The starting design is a 63-residue helical minibinder that rests its first and third helices against ErpA, an iron-sulfur cluster insertion protein from Alphaproteobacteria. All structures and binding effects described here are predicted, and none is measured.

Target sequence: MQLPPKVTERAFARLAEIGAGDQGQALRVAVEGGGCSGFQYDIRLDRPAEDDLVLEGGGQKVVVDSVSLPFLEGAVIDFSEELIGARFTIENPNVSSSCGCGTSFAM

Starting binder: SRSPAEYLREMKRLIKAGDERAAAEALERIRADFGGSPDEQARQALRLFEKMYARFLRRRRAN

A model of the two together, with the target as the first chain:
Amino acid sequence: MQLPPKVTERAFARLAEIGAGDQGQALRVAVEGGGCSGFQYDIRLDRPAEDDLVLEGGGQKVVVDSVSLPFLEGAVIDFSEELIGARFTIENPNVSSSCGCGTSFAM
Amino acid sequence: SRSPAEYLREMKRLIKAGDERAAAEALERIRADFGGSPDEQARQALRLFEKMYARFLRRRRAN
């Protein structure tokens, strides 16, 4: 893997606010098929799996599903309150376009 | 032919099952569908599927 995804301090701080690490959970980021642009992110709390890439900060974890990693090279996982509702966001240099729904993308 | 999303679901399933032959066959179908495409998005998707398969092989053979 040449350029792993990164997680911002804001994203780790949000995980700490919701107590994810205290429950043994991490933020899972995966790429799934679907959505209006052909691919979409699956972002949810989940326990780490053996083959996951684990990114740590502030006592919290973000895990990336091993088969999704090539689609997320160089991506930045952040948390934003500037959009409709506060949510985790992904800035992905591999994306050429995105759907207005905010969770779908095309390469 | 299948969409990139359908291929992603198929490749994930085959890799998680450890089915090296079926994953290789799926990649050949992906190459046939996207390999000569003038569409930059299709060529980029193919490169990522190739990386998925190459990573799968390296992990299986790294013992």
């Amino acid at each position: 893997m040449q350029l792993p995804p990164k997680v911002t301090e804001r994203a780790f701080a949000r995980l700490a606010e919701i107590g994810a690490g205290d429950q043994g959970q991490a933020l899972r980021v995966a790429v799934e098929g679907g959505g209006c642009s052909g691919f979409q992110y699956d972002i949810r709390l989940d326990r780490p799996a053996e083959d996951d890439l684990v990114l740590e900060g502030g006592g919290q974890k973000v895990v990336v599903d091993s088969v999704s990693l090539p689609f997320l090279e160089g991506a930045v996982i952040d948390f934003s309150e500037e959009l409709i509702g506060a949510r985790f966001t992904i800035e992905n240099p591999n994306v050429s376009s995105s759907c207005g729904c905010g969770t779908s993308f095309a390469m | 032919s299948r969409s990139p999303a359908e291929y992603l679901r198929e490749m994930k399933r085959l890799i998680k099952a450890g089915d090296e032959r079926a994953a290789a066959e799926a990649l050949e179908r992906i190459r046939a569908d996207f390999g000569g495409s003038p569409d930059e998005q299709a060529r980029q998707a193919l490169r990522l599927f190739e990386k998925m398969y190459a990573r799968f092989l390296r992990r299986r053979r790294a013992n």

On binder helix 1, Leu8 lies against target Val31, Glu32, Phe39 and Phe71, while Lys12 pairs with target Glu32. On helix 3, Leu48, Phe49 and Met52 gather around target Phe71, and Lys51 and Arg59 form salt bridges with target Glu73 and Asp51, respectively. Each step changes the best binder so far, called the reference, and is compared with it.

What does I15V/K51E do to the starting design? The modelled interaction gets weaker, so the reference stays. Binder Ile15 touches target Val67, and Lys51 meets target Pro70 and Glu73. The changes shorten one side chain and reverse the other's charge, but the variant cannot be placed reliably, which leaves the cause open.

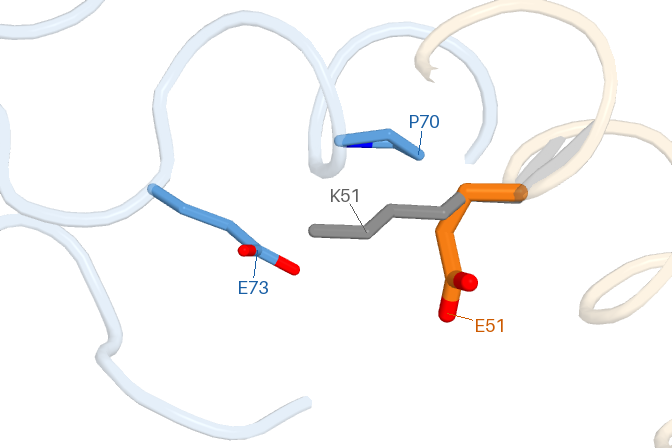
K51E overlaid on the earlier pose, with the old side chain gray, the new one orange, and target Pro70 and Glu73 blue. Dashes in these pictures mark polar contacts in a single prediction; the text counts only contacts that most of the models share.

How does A45T fare? It strengthens the modelled interaction and becomes the reference. Ala45, on binder helix 3, has no consistent partner, whereas threonine just reaches target Met107. The larger side chain may fill a little space there, though so faint a contact is a thin explanation.

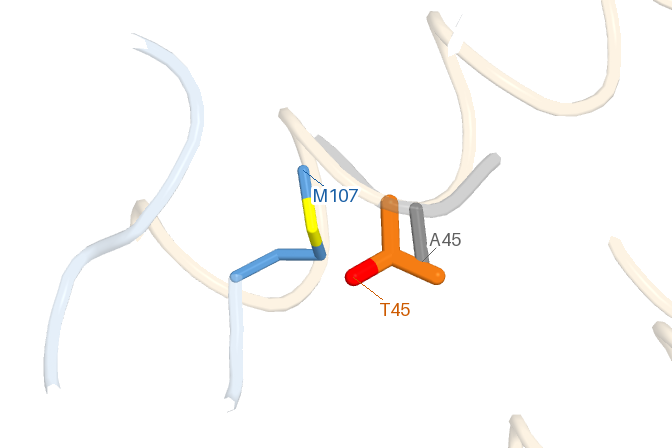
A45T beside target Met107.

What follows from K12M/K51M? The modelled interaction becomes much weaker, and the pair is dropped. Binder Lys12 hydrogen-bonds to target Ser68 and the Val31 backbone as well as pairing with Glu32, and binder Lys51 pairs with target Glu73. Methionine has similar length but no charge or hydrogen-bond donor. Losing these polar links is a plausible cause, although no dependable pose confirms it.

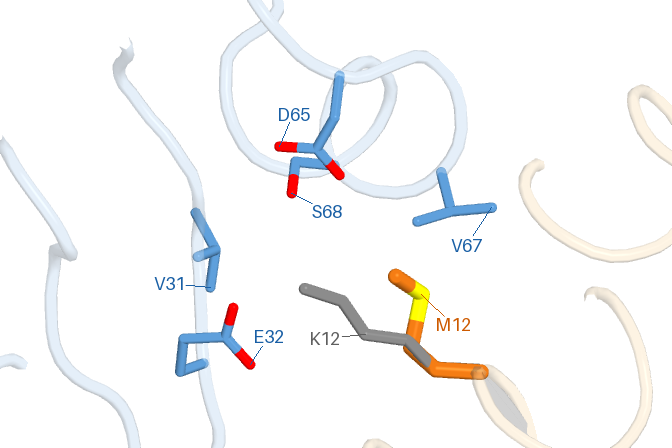
K12M overlaid on the earlier pose, among target Val31, Glu32, Asp65, Val67 and Ser68.

What about R9K/I15K/Q41K? The modelled interaction weakens, leaving the reference in place. There, binder Arg9 grazes target Gly33 and Gly34, while Ile15 and Gln41 lean on target Val67 and Met107, respectively. New charges beside those nonpolar residues could be unfavorable, but the variant's placement is uncertain.

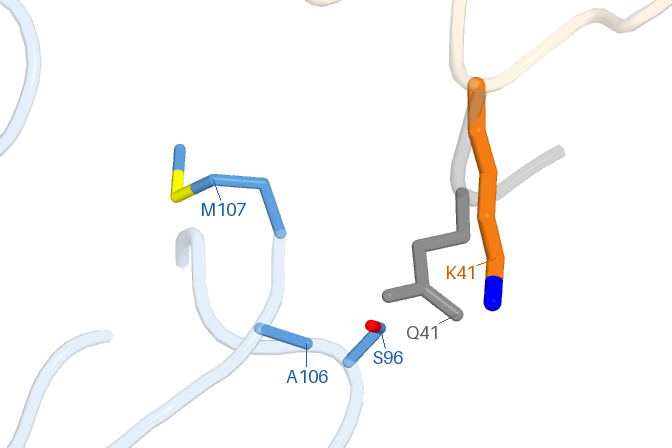
Q41K near target Ser96, Ala106 and Met107.

Where does R2M/Q44H/T45A lead? To a much weaker modelled interaction, so none of it is kept. Binder Arg2 sits in a loop without a regular partner, Gln44 rests on target Met107, and Thr45 brushes the same residue. Undoing the helpful threonine probably contributes, but without a reliable pose the three effects remain tangled.

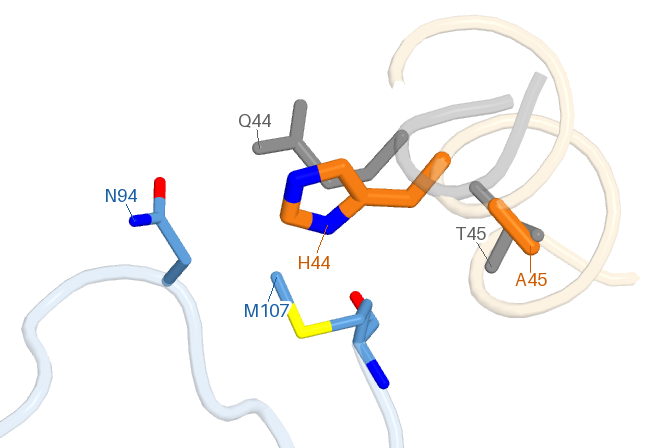
Q44H and T45A with target Asn94 and Met107.

How does the design respond to L8H/Q44L? Its modelled interaction weakens sharply, and the reference holds. Binder Leu8 occupies a largely hydrophobic patch that includes target Val31, Phe39 and Phe71, where a polar histidine ring is likely to fit poorly. Binder Gln44, against target Met107, changes too, and the variant has no trustworthy pose to distinguish their roles.

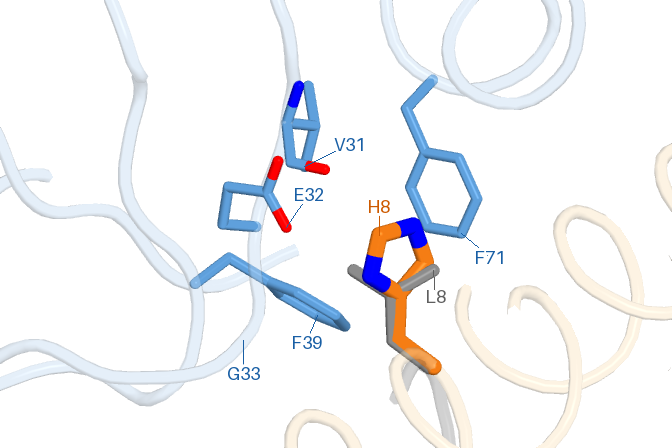
L8H overlaid on the earlier pose, with target Val31, Glu32, Phe39 and Phe71.

What happens with L48P/M52A? The modelled interaction gets much stronger, and both changes carry forward. Binder Pro48 keeps leucine's contacts with target Phe71 and Met107 and adds Pro70, while Ala52 touches target Val67 as methionine does in the reference. Binder Arg55 gains target Ser66, and Gln41 eases away from target Met107. Proline usually strains a helix, but these compact residues may together let helix 3 settle more snugly.

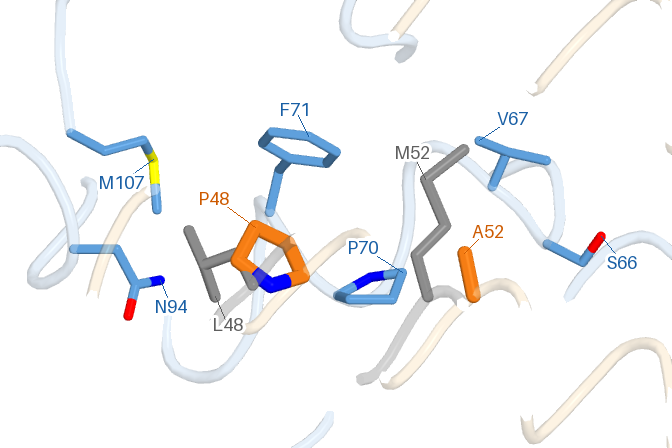
L48P and M52A with target Ser66, Val67, Pro70, Phe71 and Met107.

What is the effect of K51R/R59Y? The modelled interaction stays about the same, and the reference is retained. Binder Arg51 preserves the salt bridge to target Glu73 and reaches Gln2. Binder Tyr59 gives up the bridge to target Asp51 but lies against it and Glu50. Added contacts, including a hydrogen bond from binder Gln41 to the target Met107 backbone, may offset the lost charge pair.

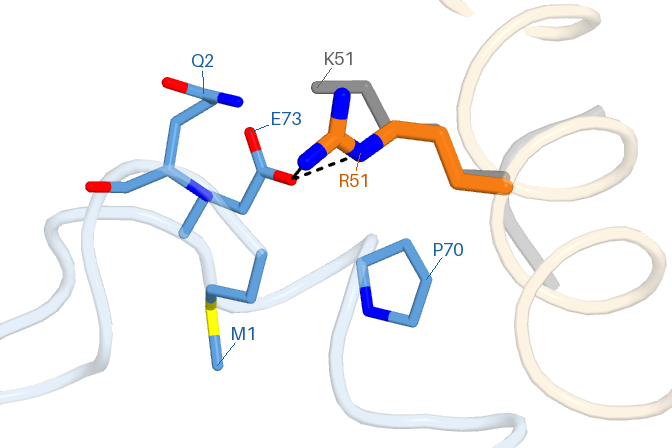
K51R near target Gln2, Pro70 and Glu73.

How does Q41Y/F49H compare? It is set aside, with a far weaker modelled interaction. Binder Gln41 only skims target Ser96, Ala106 and Met107, whereas Phe49 sits against target Phe71. Histidine may be too polar for that aromatic contact, or tyrosine too bulky at the edge. The variant's position is too uncertain to tell.

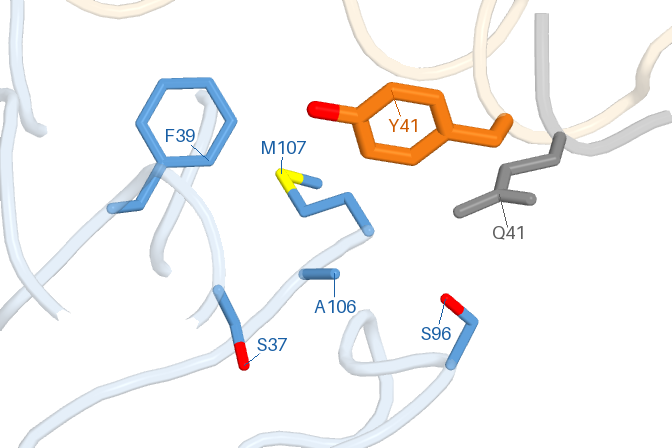
Q41Y with target Phe39, Ser96, Ala106 and Met107.

And F49W/K51Y? Here too the modelled interaction is much weaker, and neither change stays. Tryptophan puts a larger ring where binder Phe49 meets target Phe71, and tyrosine removes the charge that binder Lys51 offers target Glu73. No convincing pose emerges, so crowding at position 49 is only an inference.

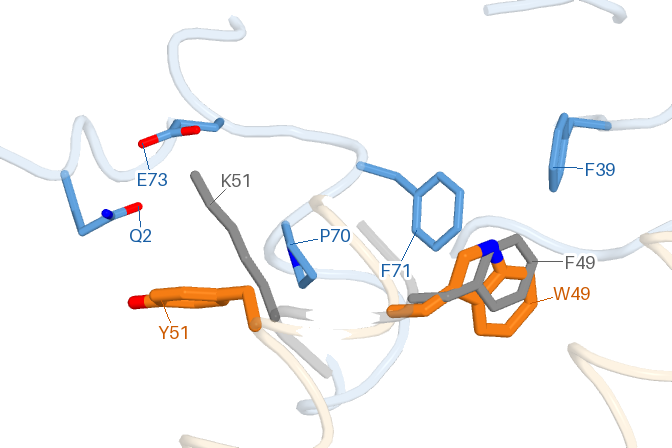
F49W and K51Y with target Phe39, Pro70, Phe71 and Glu73.

What comes of A5K/L8V/Q44K? The modelled interaction is essentially unchanged, so the reference stands. Binder Val8 keeps target Glu32 and Phe39 but loses Val31 and Phe71. Binder Lys5 extends to target Gly34, Lys44 still meets target Met107, and Met11 replaces Ile15 against target Val67. A smaller hydrophobic residue at position 8 thus seems tolerable, at least in this company.

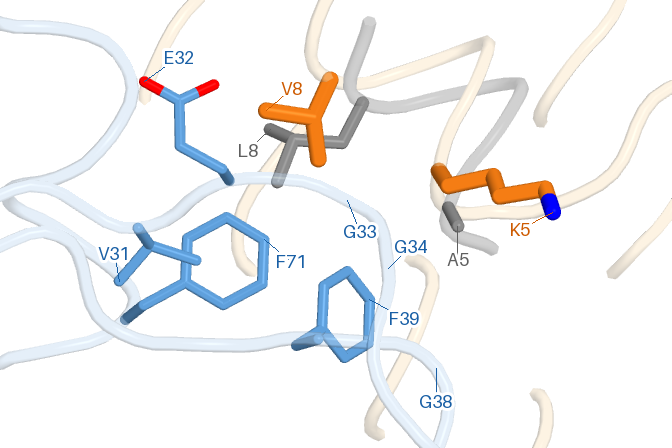
L8V and A5K with target Val31, Glu32, Gly33, Gly34, Phe39 and Phe71.

How does P4W/Q41I/T45L turn out? The modelled interaction weakens greatly, and the changes are discarded. Binder Leu45 gains packing against target Phe39 and Met107, but Trp4 hardly reaches Phe39, on which proline rests, and Ile41 finds no lasting partner. Binder Pro48 also loses target Met107, and Arg55 loses target Ser66. The added bulk may disturb the seating of both helices.

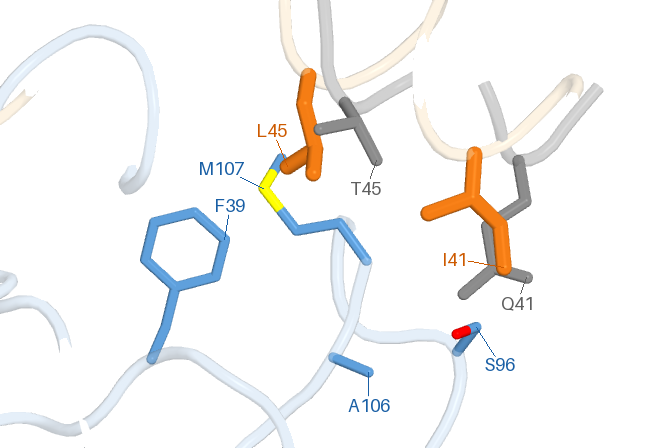
T45L and Q41I near target Phe39, Ser96, Ala106 and Met107.

What does F49M/R59A bring? A much weaker modelled interaction, and no new reference. Binder Met49 makes only glancing contact with target Phe71, and Ala59 loses both the packing and the salt bridge with target Asp51. Helix 3 loosens at two separate points, and either loss could matter.

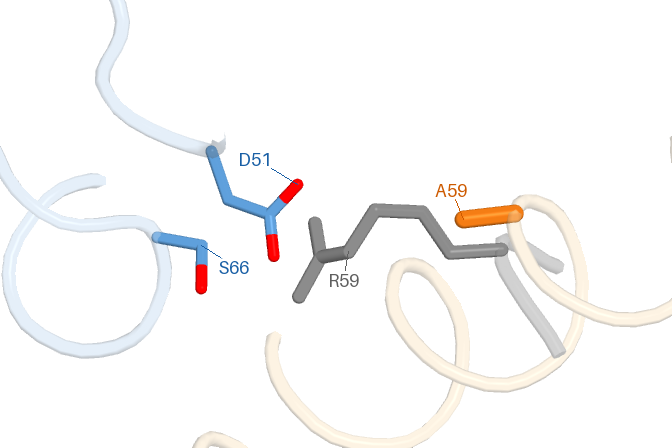
R59A beside target Asp51 and Ser66.

What results from I15K/A52S/R59T? The modelled interaction gets far weaker, and the reference remains. Binder Lys15 forms a salt bridge with target Asp51, and Ser52 hydrogen-bonds to the target Val67 backbone. However, binder Thr59 scarcely reaches Asp51, and Arg55 leaves target Ser66. New polar bonds must repay the cost of shedding water, and these apparently do not make up for what is lost.

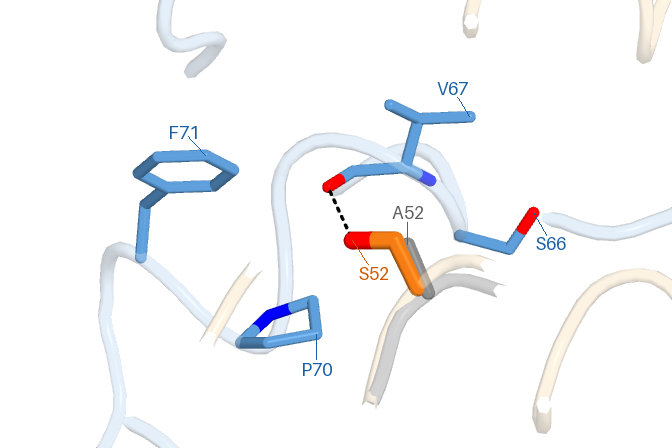
A52S with target Ser66, Val67, Pro70 and Phe71.

How does I15V/A24R perform? The modelled interaction grows stronger, making this the reference. Binder Val15 keeps the contact with target Val67, and Met11 now joins it, perhaps because valine leaves more room. Arg24, on binder helix 2, has no regular target contact, though an indirect effect is possible. I15V also appears in the weaker first step, so its partners or background seem to matter.

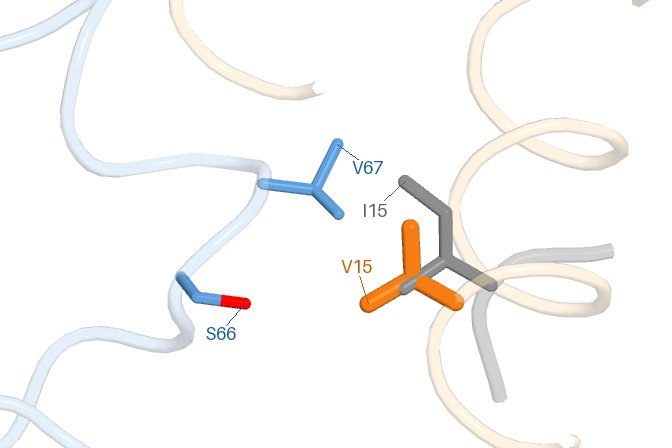
I15V beside target Ser66 and Val67.

What does K51E/R55L/N63Q do? It makes the modelled interaction stronger, and all three changes are kept. Binder Glu51 loses the bridge to target Glu73 but stays on Pro70. Binder position 55 trades target Ser66 and Leu69 for Pro70, whose nonpolar ring suits leucine, while the terminal Gln63 has no stable partner. The leucine is a plausible but unproven source of the gain, and the Glu73 bridge is evidently dispensable here.

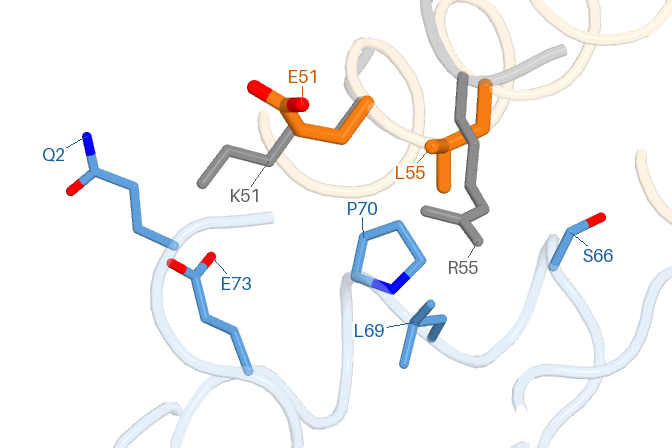
K51E and R55L with target Ser66, Leu69, Pro70 and Glu73.

Where does K12H/E51R/R59Q leave the design? The modelled interaction holds about level, and the reference is unchanged. Binder His12 keeps the hydrogen bond to the target Val31 backbone but loses the one to Ser68 and the salt bridges to Glu32 and Asp65. Binder Gln59 likewise loses its bridge while retaining hydrogen bonds to target Ser66 and the Asp51 backbone. These surviving bonds, with binder Arg51 bridging to target Glu73, may explain the balance.

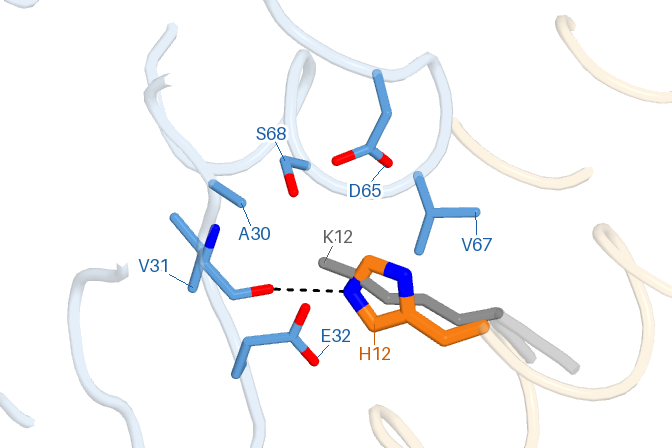
K12H among target Val31, Glu32, Asp65, Val67 and Ser68.

What is the outcome of P4M/V15H/L55H? The modelled interaction is weaker, so the changes are not adopted. Binder Met4 still meets target Phe39, and His15 adds a hydrogen bond to target Ser66 while staying on Val67. Binder His55, however, loses target Pro70, and Ala52 shifts from target Val67 to Pro70. The altered nonpolar packing may outweigh the new bond.

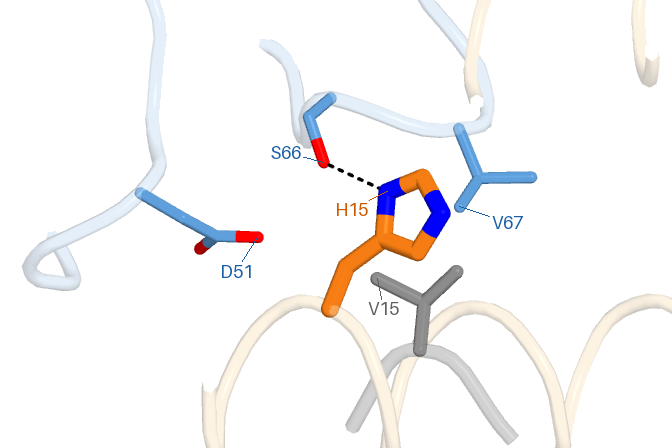
V15H near target Asp51, Ser66 and Val67.

How does A5V/Q41N/F49K affect the design? The modelled interaction weakens markedly, and the reference stays. Binder Ala5 lies close against target Gly33, Gln41 is peripheral, and Phe49 contacts target Phe71. Putting a charged lysine beside that hydrophobic ring is a likely cause, although the changes are not separated and no reliable pose is found.

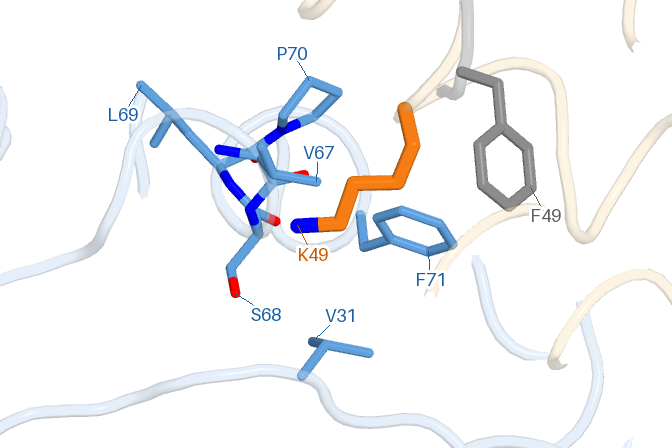
F49K overlaid on the earlier pose, with target Val31, Val67, Pro70 and Phe71.

The best design overall carries I15V/A24R/A45T/L48P/K51E/M52A/R55L/N63Q. Its modelled interaction is much stronger than that of the starting binder, and its interface is predicted with confidence.

Final binder: SRSPAEYLREMKRLVKAGDERAAREALERIRADFGGSPDEQARQTLRPFEEAYALFLRRRRAQ

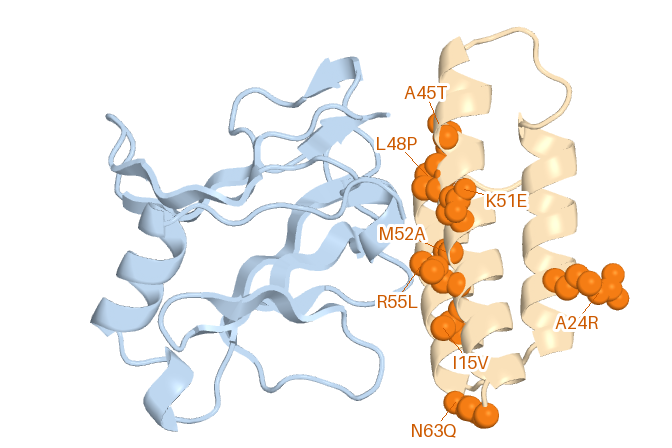
The final complex, with the target pale blue, the binder pale orange, and side chains that differ from the start as orange spheres.

For this target, the predictions favor a compact hydrophobic face with well-placed polar anchors. On binder helix 1, Pro4 and Ala5 fit against target Phe39 and Gly33, an aliphatic residue at position 8 covers the patch around target Phe39, and Met11 and Val15 share target Val67. On helix 3, they favor Pro48 and Ala52 as a pair, Phe49 against target Phe71, Leu55 against target Pro70, and threonine over alanine at position 45.

Binder positions 12 and 59 are best served by hydrogen-bond donors: Lys12 reaches target Val31, Glu32, Asp65 and Ser68, and Arg59 reaches target Asp51 and Ser66. Histidine and glutamine can stand in when accompanied by binder Arg51, although position 51 does not always need a positive charge.

The predictions argue against replacing binder Phe49, since every variant that does so has a much weaker modelled interaction. They also disfavor histidine at position 8, methionine at 12, lysine or histidine at 15, and short side chains at 59. Each of these warnings comes from combined changes, so none is established for a single residue alone.